# Fitting a helical minibinder to a MazF surface

How can one small protein cover a surface where greasy side chains, charged groups and exposed backbone lie side by side? Burying nonpolar atoms is usually favorable, but a polar group that loses its water needs a new partner. That is the problem posed by this site on a protein of a MazF family toxin-antitoxin system from Limosilactobacillus.

Target sequence: MRTNQIYTAYVSWGLDGKRRPVLIVEDKNKNVFCYRITSKYKNKSERIKKNYFPLMDWKIEGLDKQSYIDVGDIIKLSKEHVSFRLVGELSIRDIEALVEFIRNRYEI

Starting binder, 70 residues: MARKLSKKERRLKRELTFYAAGMYVIKLNGGSKKEIKEYHDFAKEWMKKNPDKELTFDEFYELWKKKKAQ

Computed backbone of the complex, before any changes:
Amino acid sequence: MRTNQIYTAYVSWGLDGKRRPVLIVEDKNKNVFCYRITSKYKNKSERIKKNYFPLMDWKIEGLDKQSYIDVGDIIKLSKEHVSFRLVGELSIRDIEALVEFIRNRYEI
Amino acid sequence: MARKLSKKERRLKRELTFYAAGMYVIKLNGGSKKEIKEYHDFAKEWMKKNPDKELTFDEFYELWKKKKAQ
């Protein structure tokens, strides 16, 4: 897996057997570091919304609706327990905007 | 990979990786927001001086640890 690719992550059978889109940040040995991607925005608290980067090019990036990258927490997923399927890749302008968004998050 | 990326594209991807993965490792090790800011400033300055140097995150993070140890 490569940085800036979008995959669906599926946890093998259990109470949470749902696919969730993730942005790949680092593929490393047995683990993948990623940001969660969600389309659920409007009902989140203002504090949570501050961490949600709105994708500009979500359609060509392989998502079916307006989606957001949650940069408030990076998650570590085990390749042993999680199944990944490639969905798409961030556009260059979304990469550039995301980097700026993350940078500004920690200026103050 | 056989896919062609421009130098700008590779630099942007490296920058994203350094900021995000470094923040996670610092948080995991109990680091403060101040330490994350210091790391971010170090990464920004280093990449400005070394725009085309293609380090992995692990290699770059070792540079940060050495700086912190001074």

All structures and binding outcomes here are computed, with no experiment behind them. Each mutant is compared with the template, the best design so far, beginning with the starting binder.

## M1Q

Q: Binder M1, in the opening loop, has no stable contact with the target. Evaluate M1Q: is the predicted binding better, worse or equivalent?

A: Equivalent. Q1 also stays free, which probably explains the result, although binder K33 now meets target Y106. The template stands.

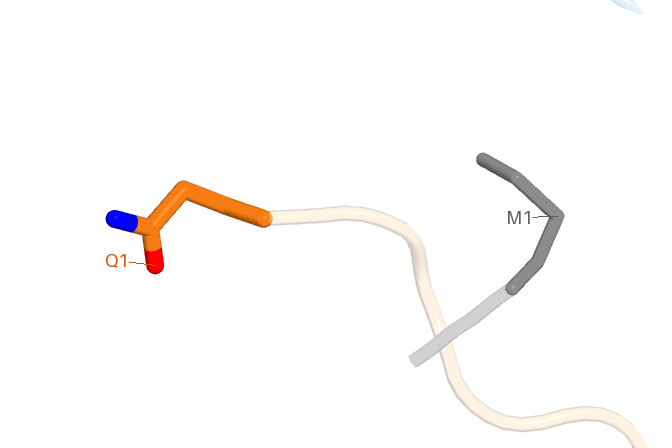
M1Q, with the old binder overlaid on the new pose, the old side chain gray and the new one orange; target residues, blue in close-ups, are too distant to appear. Here and below, any dashes link polar atoms that lie close in one sampled model; the text follows the consensus of the predictions, so the two can differ.

## T17L

Q: Binder T17, in helix 1, hydrogen-bonds to target T3 and the V25 backbone. Assume T17L is introduced. Is binding predicted to drop?

A: No, it is predicted to rise sharply. L17 lies against target V25 and E26, while binder L5 and K13 gain target R2, and binder K8 gains target I92. Nonpolar coverage of this strand seems worth more than the hydrogen bonds. This mutant becomes the template.

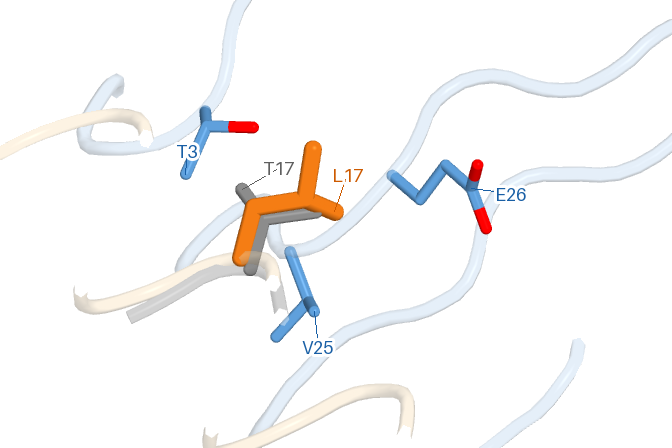
T17L with target T3, V25 and E26.

## K13F and K37V

Q: Binder K13, in helix 1, touches target R2 and T3; binder K37, in helix 2, rests on target Y106. Are K13F and K37V together expected to weaken binding?

A: Yes, greatly. F13 meets target R2, N4 and I95, and V37 keeps target Y106, but binder K8 and L16 lose target I92 and T3, respectively. The bulky ring may displace helix 1, though neither replacement is tested alone. Both are dropped.

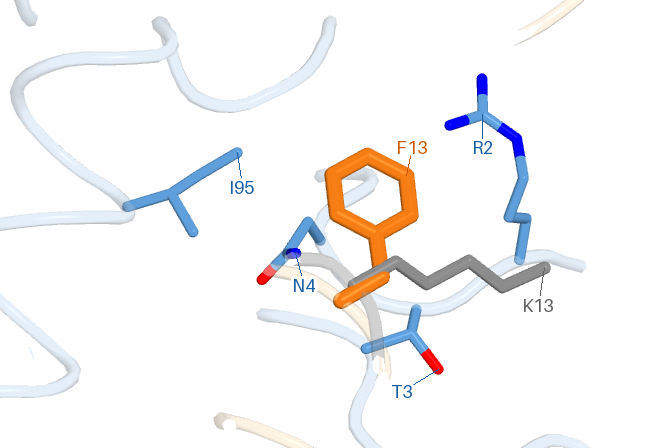
K13F with target R2, T3, N4 and I95.

## K8H

Q: Binder K8, in helix 1, lies along target I92 and forms a salt bridge with target E96. Which better describes K8H: a stronger binder than the template, or a weaker one?

A: A much weaker one, by prediction. H8 makes only a hydrogen bond to target E96, and binder L5 and K13 lose target R2. Shorter and mostly uncharged, histidine may seat this end of the helix poorly. K8 stays.

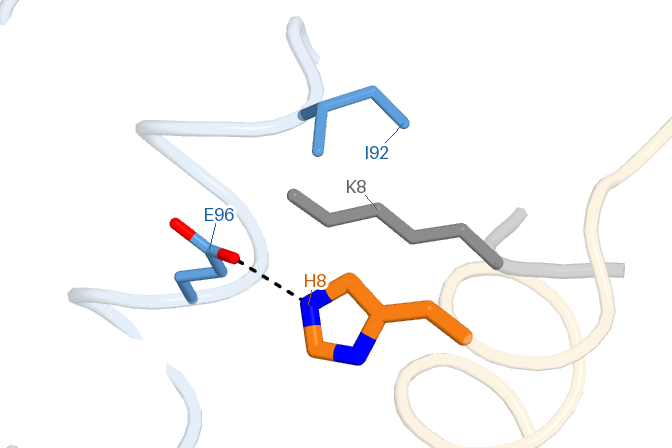
K8H with target I92 and E96.

## R3K and Y19I

Q: Binder R3, in the opening loop, grazes target E89; binder Y19, in helix 1, covers target V99 and R103. Evaluate R3K with Y19I: better, worse or equivalent?

A: Predicted binding is worse. K3 has no lasting contact, and I19 touches target V99 and I102. Some contacts form elsewhere, but binder L5, K8 and L12 lose nonpolar ones, suggesting a looser fit near the start of helix 1. Neither replacement can be singled out, and neither is kept.

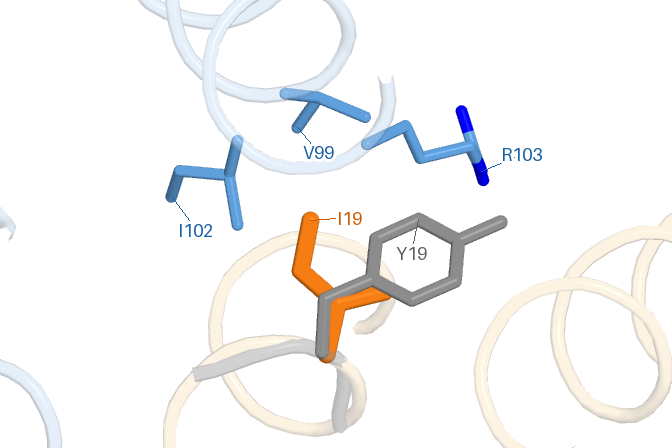
Y19I with target V99, I102 and R103.

## K27R

Q: Binder K27, in helix 1, hydrogen-bonds to target Y106 and the G72 backbone, near the target's positive R105. Assume K27R is introduced. Is binding predicted to drop?

A: No, it is predicted to stay level. R27 loses the bond to target Y106 but keeps the backbone bond and the like-charged neighbor, so it probably does much the same job. The template is unchanged.

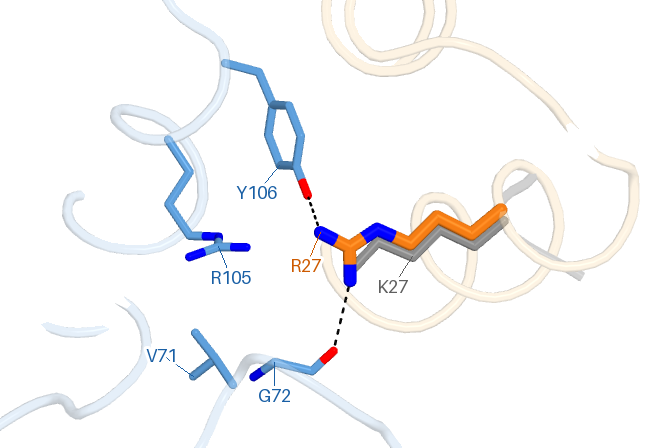
K27R with target V71, G72, R105 and Y106.

## D58G

Q: Binder D58, in helix 3, forms a salt bridge with target K28. Does D58G weaken modelled binding?

A: Yes, by a wide margin. G58 makes no stable contact, and binder L5 and K13 lose target R2. Removing the side chain probably costs helix 3 its foothold, and glycine may also loosen the helix. D58 stays.

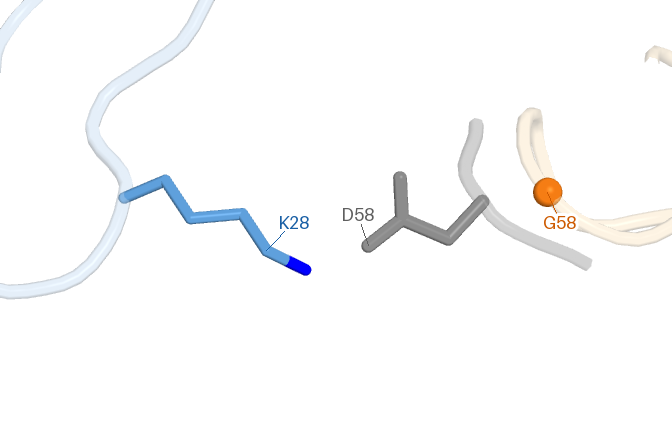
D58G with target K28.

## L17N

Q: Binder L17 sits against target V25 and E26. Is the L17N mutant expected to be a stronger binder than the template, or a weaker one?

A: A far weaker one. N17 hydrogen-bonds to target E26 and the V25 backbone, and contacts shift along helix 1. As with threonine, polar bonds here may do little more than replace those made with water. Leucine is retained.

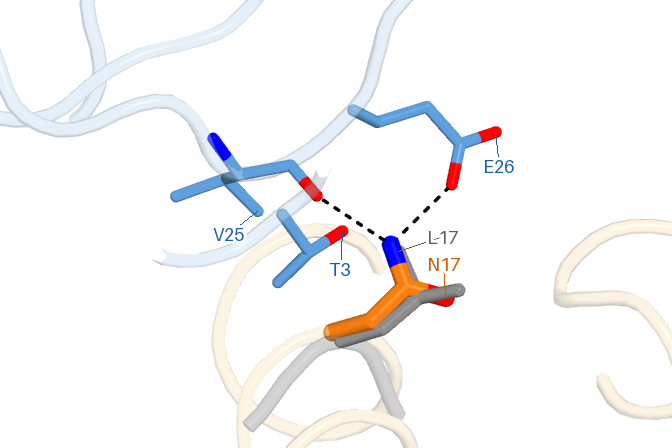
L17N with target T3, V25 and E26.

## A21M

Q: Binder A21, in helix 1, only just reaches target V25, E26 and I74. Evaluate A21M: better binder, worse binder or equivalent?

A: A better binder, as computed. M21 settles against target V25, E26 and F33. Its long, flexible side chain likely fills space that alanine leaves empty. This mutant becomes the template.

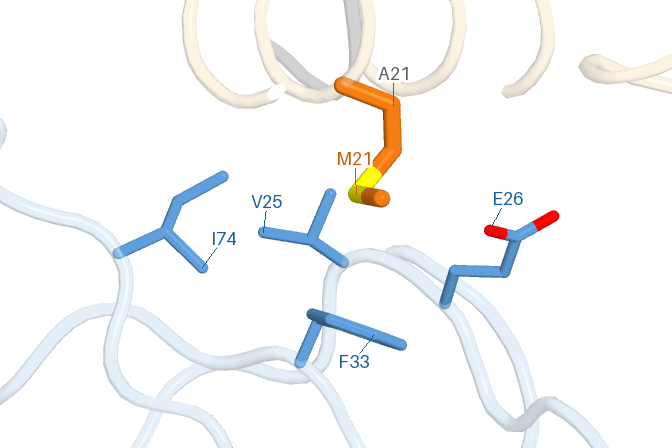
A21M with target V25, E26, F33 and I74.

## K13I and H40L

Q: Binder K13 touches target R2 and T3; binder H40, in helix 2, leans on target Y106. Assume K13I and H40L are introduced. Is binding predicted to drop?

A: No, it is predicted to rise. I13 meets target T3 and N4, L40 keeps target Y106, and binder M23 gains target I102, though binder K8 leaves target I92. Compact nonpolar side chains may fit these spots better, but the credit cannot be divided. Both replacements join the template.

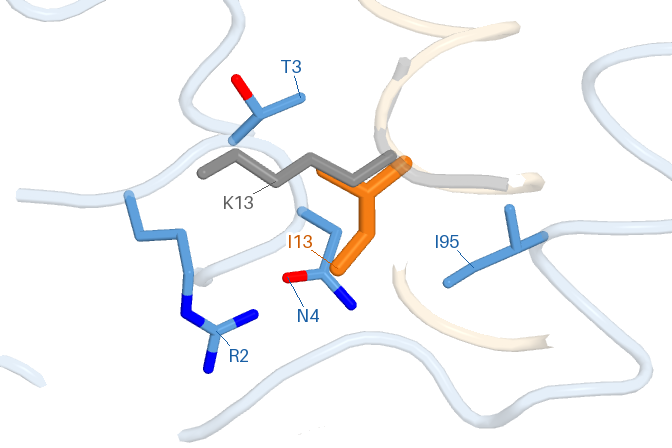
K13I with target R2, T3, N4 and I95.

## Y19I and K37V

Q: Binder Y19 now covers target V99, I102 and R103; binder K37 touches target Y106 and pairs with target E107. Do Y19I and K37V weaken binding?

A: No, predicted binding looks unaffected. I19 keeps target V99 and I102, while V37 meets target Y106 and I108. A new salt bridge from binder E15 to target R103 may help offset lost ones. Both replacements appeared in poorer mutants, so their partners or the earlier template probably mattered there. Neither is adopted.

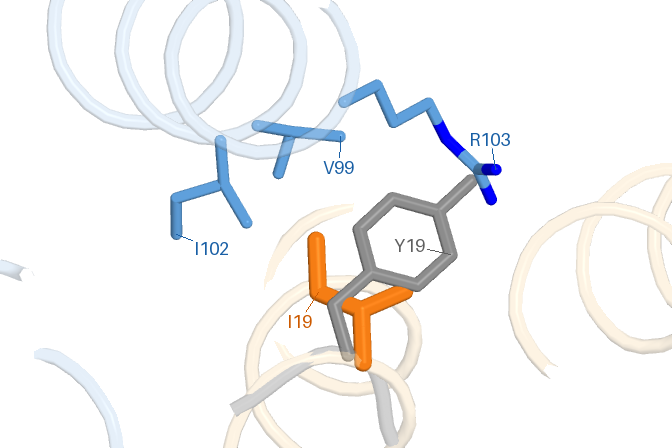
Y19I with target V99, I102 and R103.

## L12K and D58Y

Q: Binder L12, in helix 1, rests on target I95 and E96; binder D58 pairs with target K28. Which better describes L12K with D58Y: stronger than the template, or weaker?

A: Neither; it is predicted to bind equivalently. K12 stretches over target I95, E96 and V99, near the like-charged R103, and Y58 lies against target E26 and K28. Unlike glycine, tyrosine may substitute surface contact for the salt bridge, although the two replacements could offset each other. The template stands.

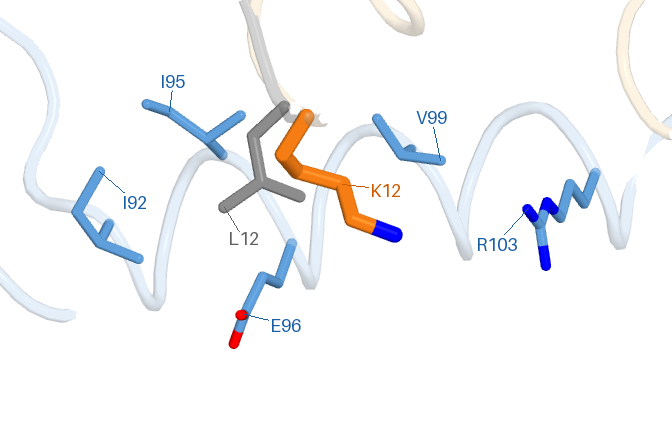
L12K with target I92, I95, E96, V99 and R103.

## R3K and Y19L

Q: Binder R3 now forms a salt bridge with target E89, and binder Y19 covers target V99, I102 and R103. Evaluate R3K with Y19L: better, worse or equivalent?

A: Equivalent in the prediction. K3 preserves the bridge, and L19 keeps target V99 and R103, suggesting that position 19 can do without a ring. Neither replacement is carried forward.

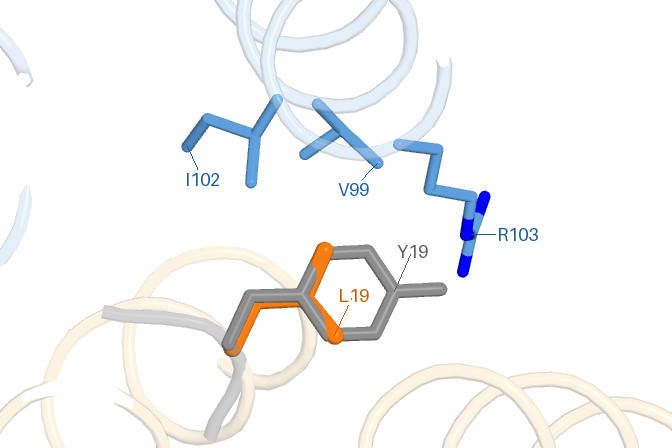
Y19L with target V99, I102 and R103.

## M23G and K37R

Q: Binder M23, in helix 1, touches target I102 and Y106; binder K37 engages target Y106 and E107. Assume M23G and K37R are introduced. Is binding predicted to drop?

A: No, it is predicted to hold level. G23 loses contact, and R37 keeps only target Y106. Compensation may come from a new salt bridge between binder K27 and target D73, and a hydrogen bond from the binder's L40 backbone to target R103. The template is unchanged.

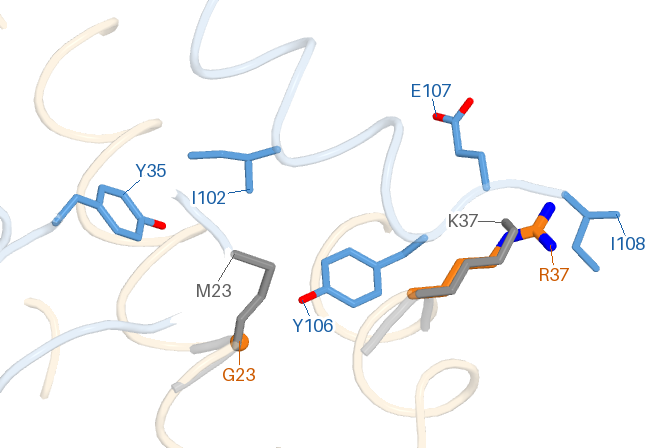
K37R and M23G with target Y35, I102, Y106, E107 and I108.

## K27Y

Q: Binder K27 hydrogen-bonds to the target's G72 backbone. Does K27Y weaken binding?

A: No, computed binding is about the same. Y27 finds no stable partner, so the bond appears dispensable. K27 stays.

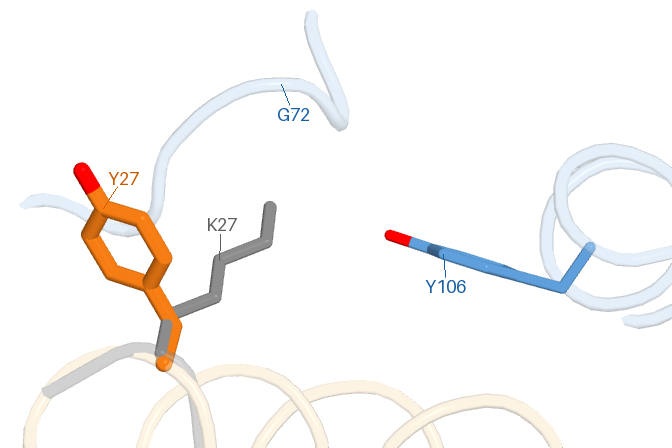
K27Y with target G72 and Y106.

## E9M and K37N

Q: Binder E9, in helix 1, touches target I92 near the target's negative E89; binder K37 engages target Y106 and E107. Is the mutant with E9M and K37N stronger than the template, or weaker?

A: Neither; its modelled binding is equivalent. M9 covers target I92 and I95 without the charge repulsion, while N37 merely brushes target Y106 and loses the salt bridge. Gain and loss may cancel. Neither replacement is kept.

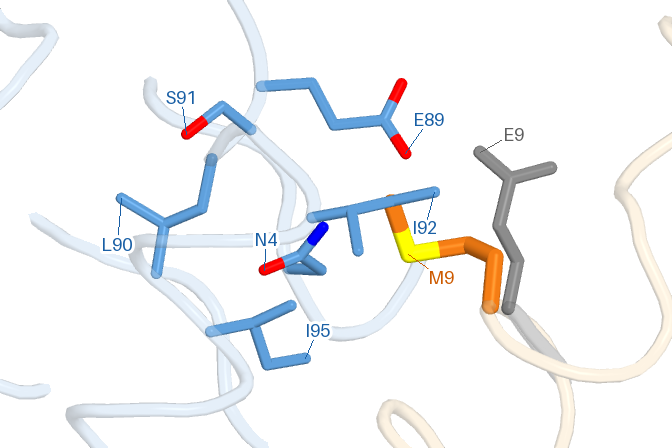
E9M with target N4, E89, L90, S91, I92 and I95.

## R3K

Q: Binder R3 pairs with target E89. Evaluate R3K alone: is predicted binding better, worse or equivalent?

A: Equivalent. K3 holds no lasting contact, suggesting that this loop's salt bridge contributes little. The template stands.

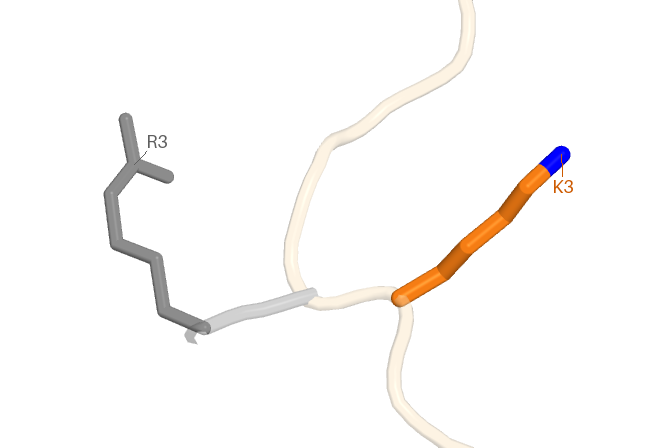
R3K, with the old binder overlaid on the new pose and no target residue near enough to draw.

## What this target wants from a binder

The best design carries K13I, T17L, A21M and H40L. It is predicted to bind far better than the starting binder, and its interface is modelled with confidence.

Final sequence: MARKLSKKERRLIRELLFYAMGMYVIKLNGGSKKEIKEYLDFAKEWMKKNPDKELTFDEFYELWKKKKAQ

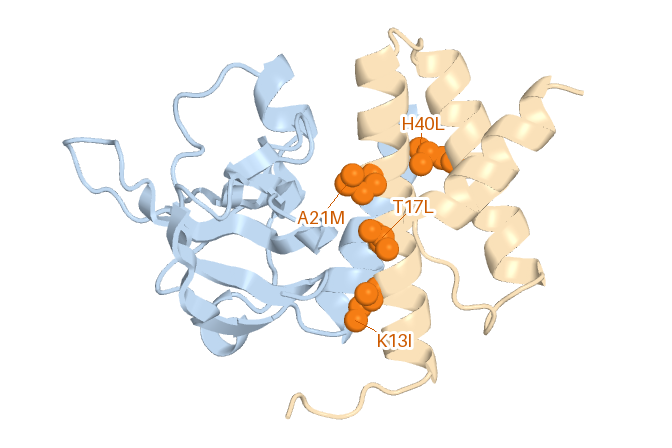
The final complex, with the target pale blue, the binder pale orange and side chains that differ from the start as orange spheres.

The predictions favor a nonpolar face on helix 1 against the target's strands. The clearest evidence is for leucine at binder position 17 and methionine at 21, which together cover target V25, E26 and F33. Binder L16, A20 and Y24 extend this face but are never varied. Isoleucine at binder position 13, beside target T3 and N4, and leucine at 40, on target Y106, are favored as a pair.

At the edges, the predictions favor lysine at binder position 8, near target E96, and a side chain at 58 that reaches target K28: aspartate, or possibly tyrosine. On the final template, binder positions 3 and 27 tolerate single replacements, while 9, 12, 19, 23 and 37 tolerate the paired ones tried.

The predictions argue against small polar residues at binder position 17, histidine at 8 and glycine at 58, and less certainly against phenylalanine at 13. Along the target's V25 strand, they reward a close nonpolar fit over added hydrogen bonds.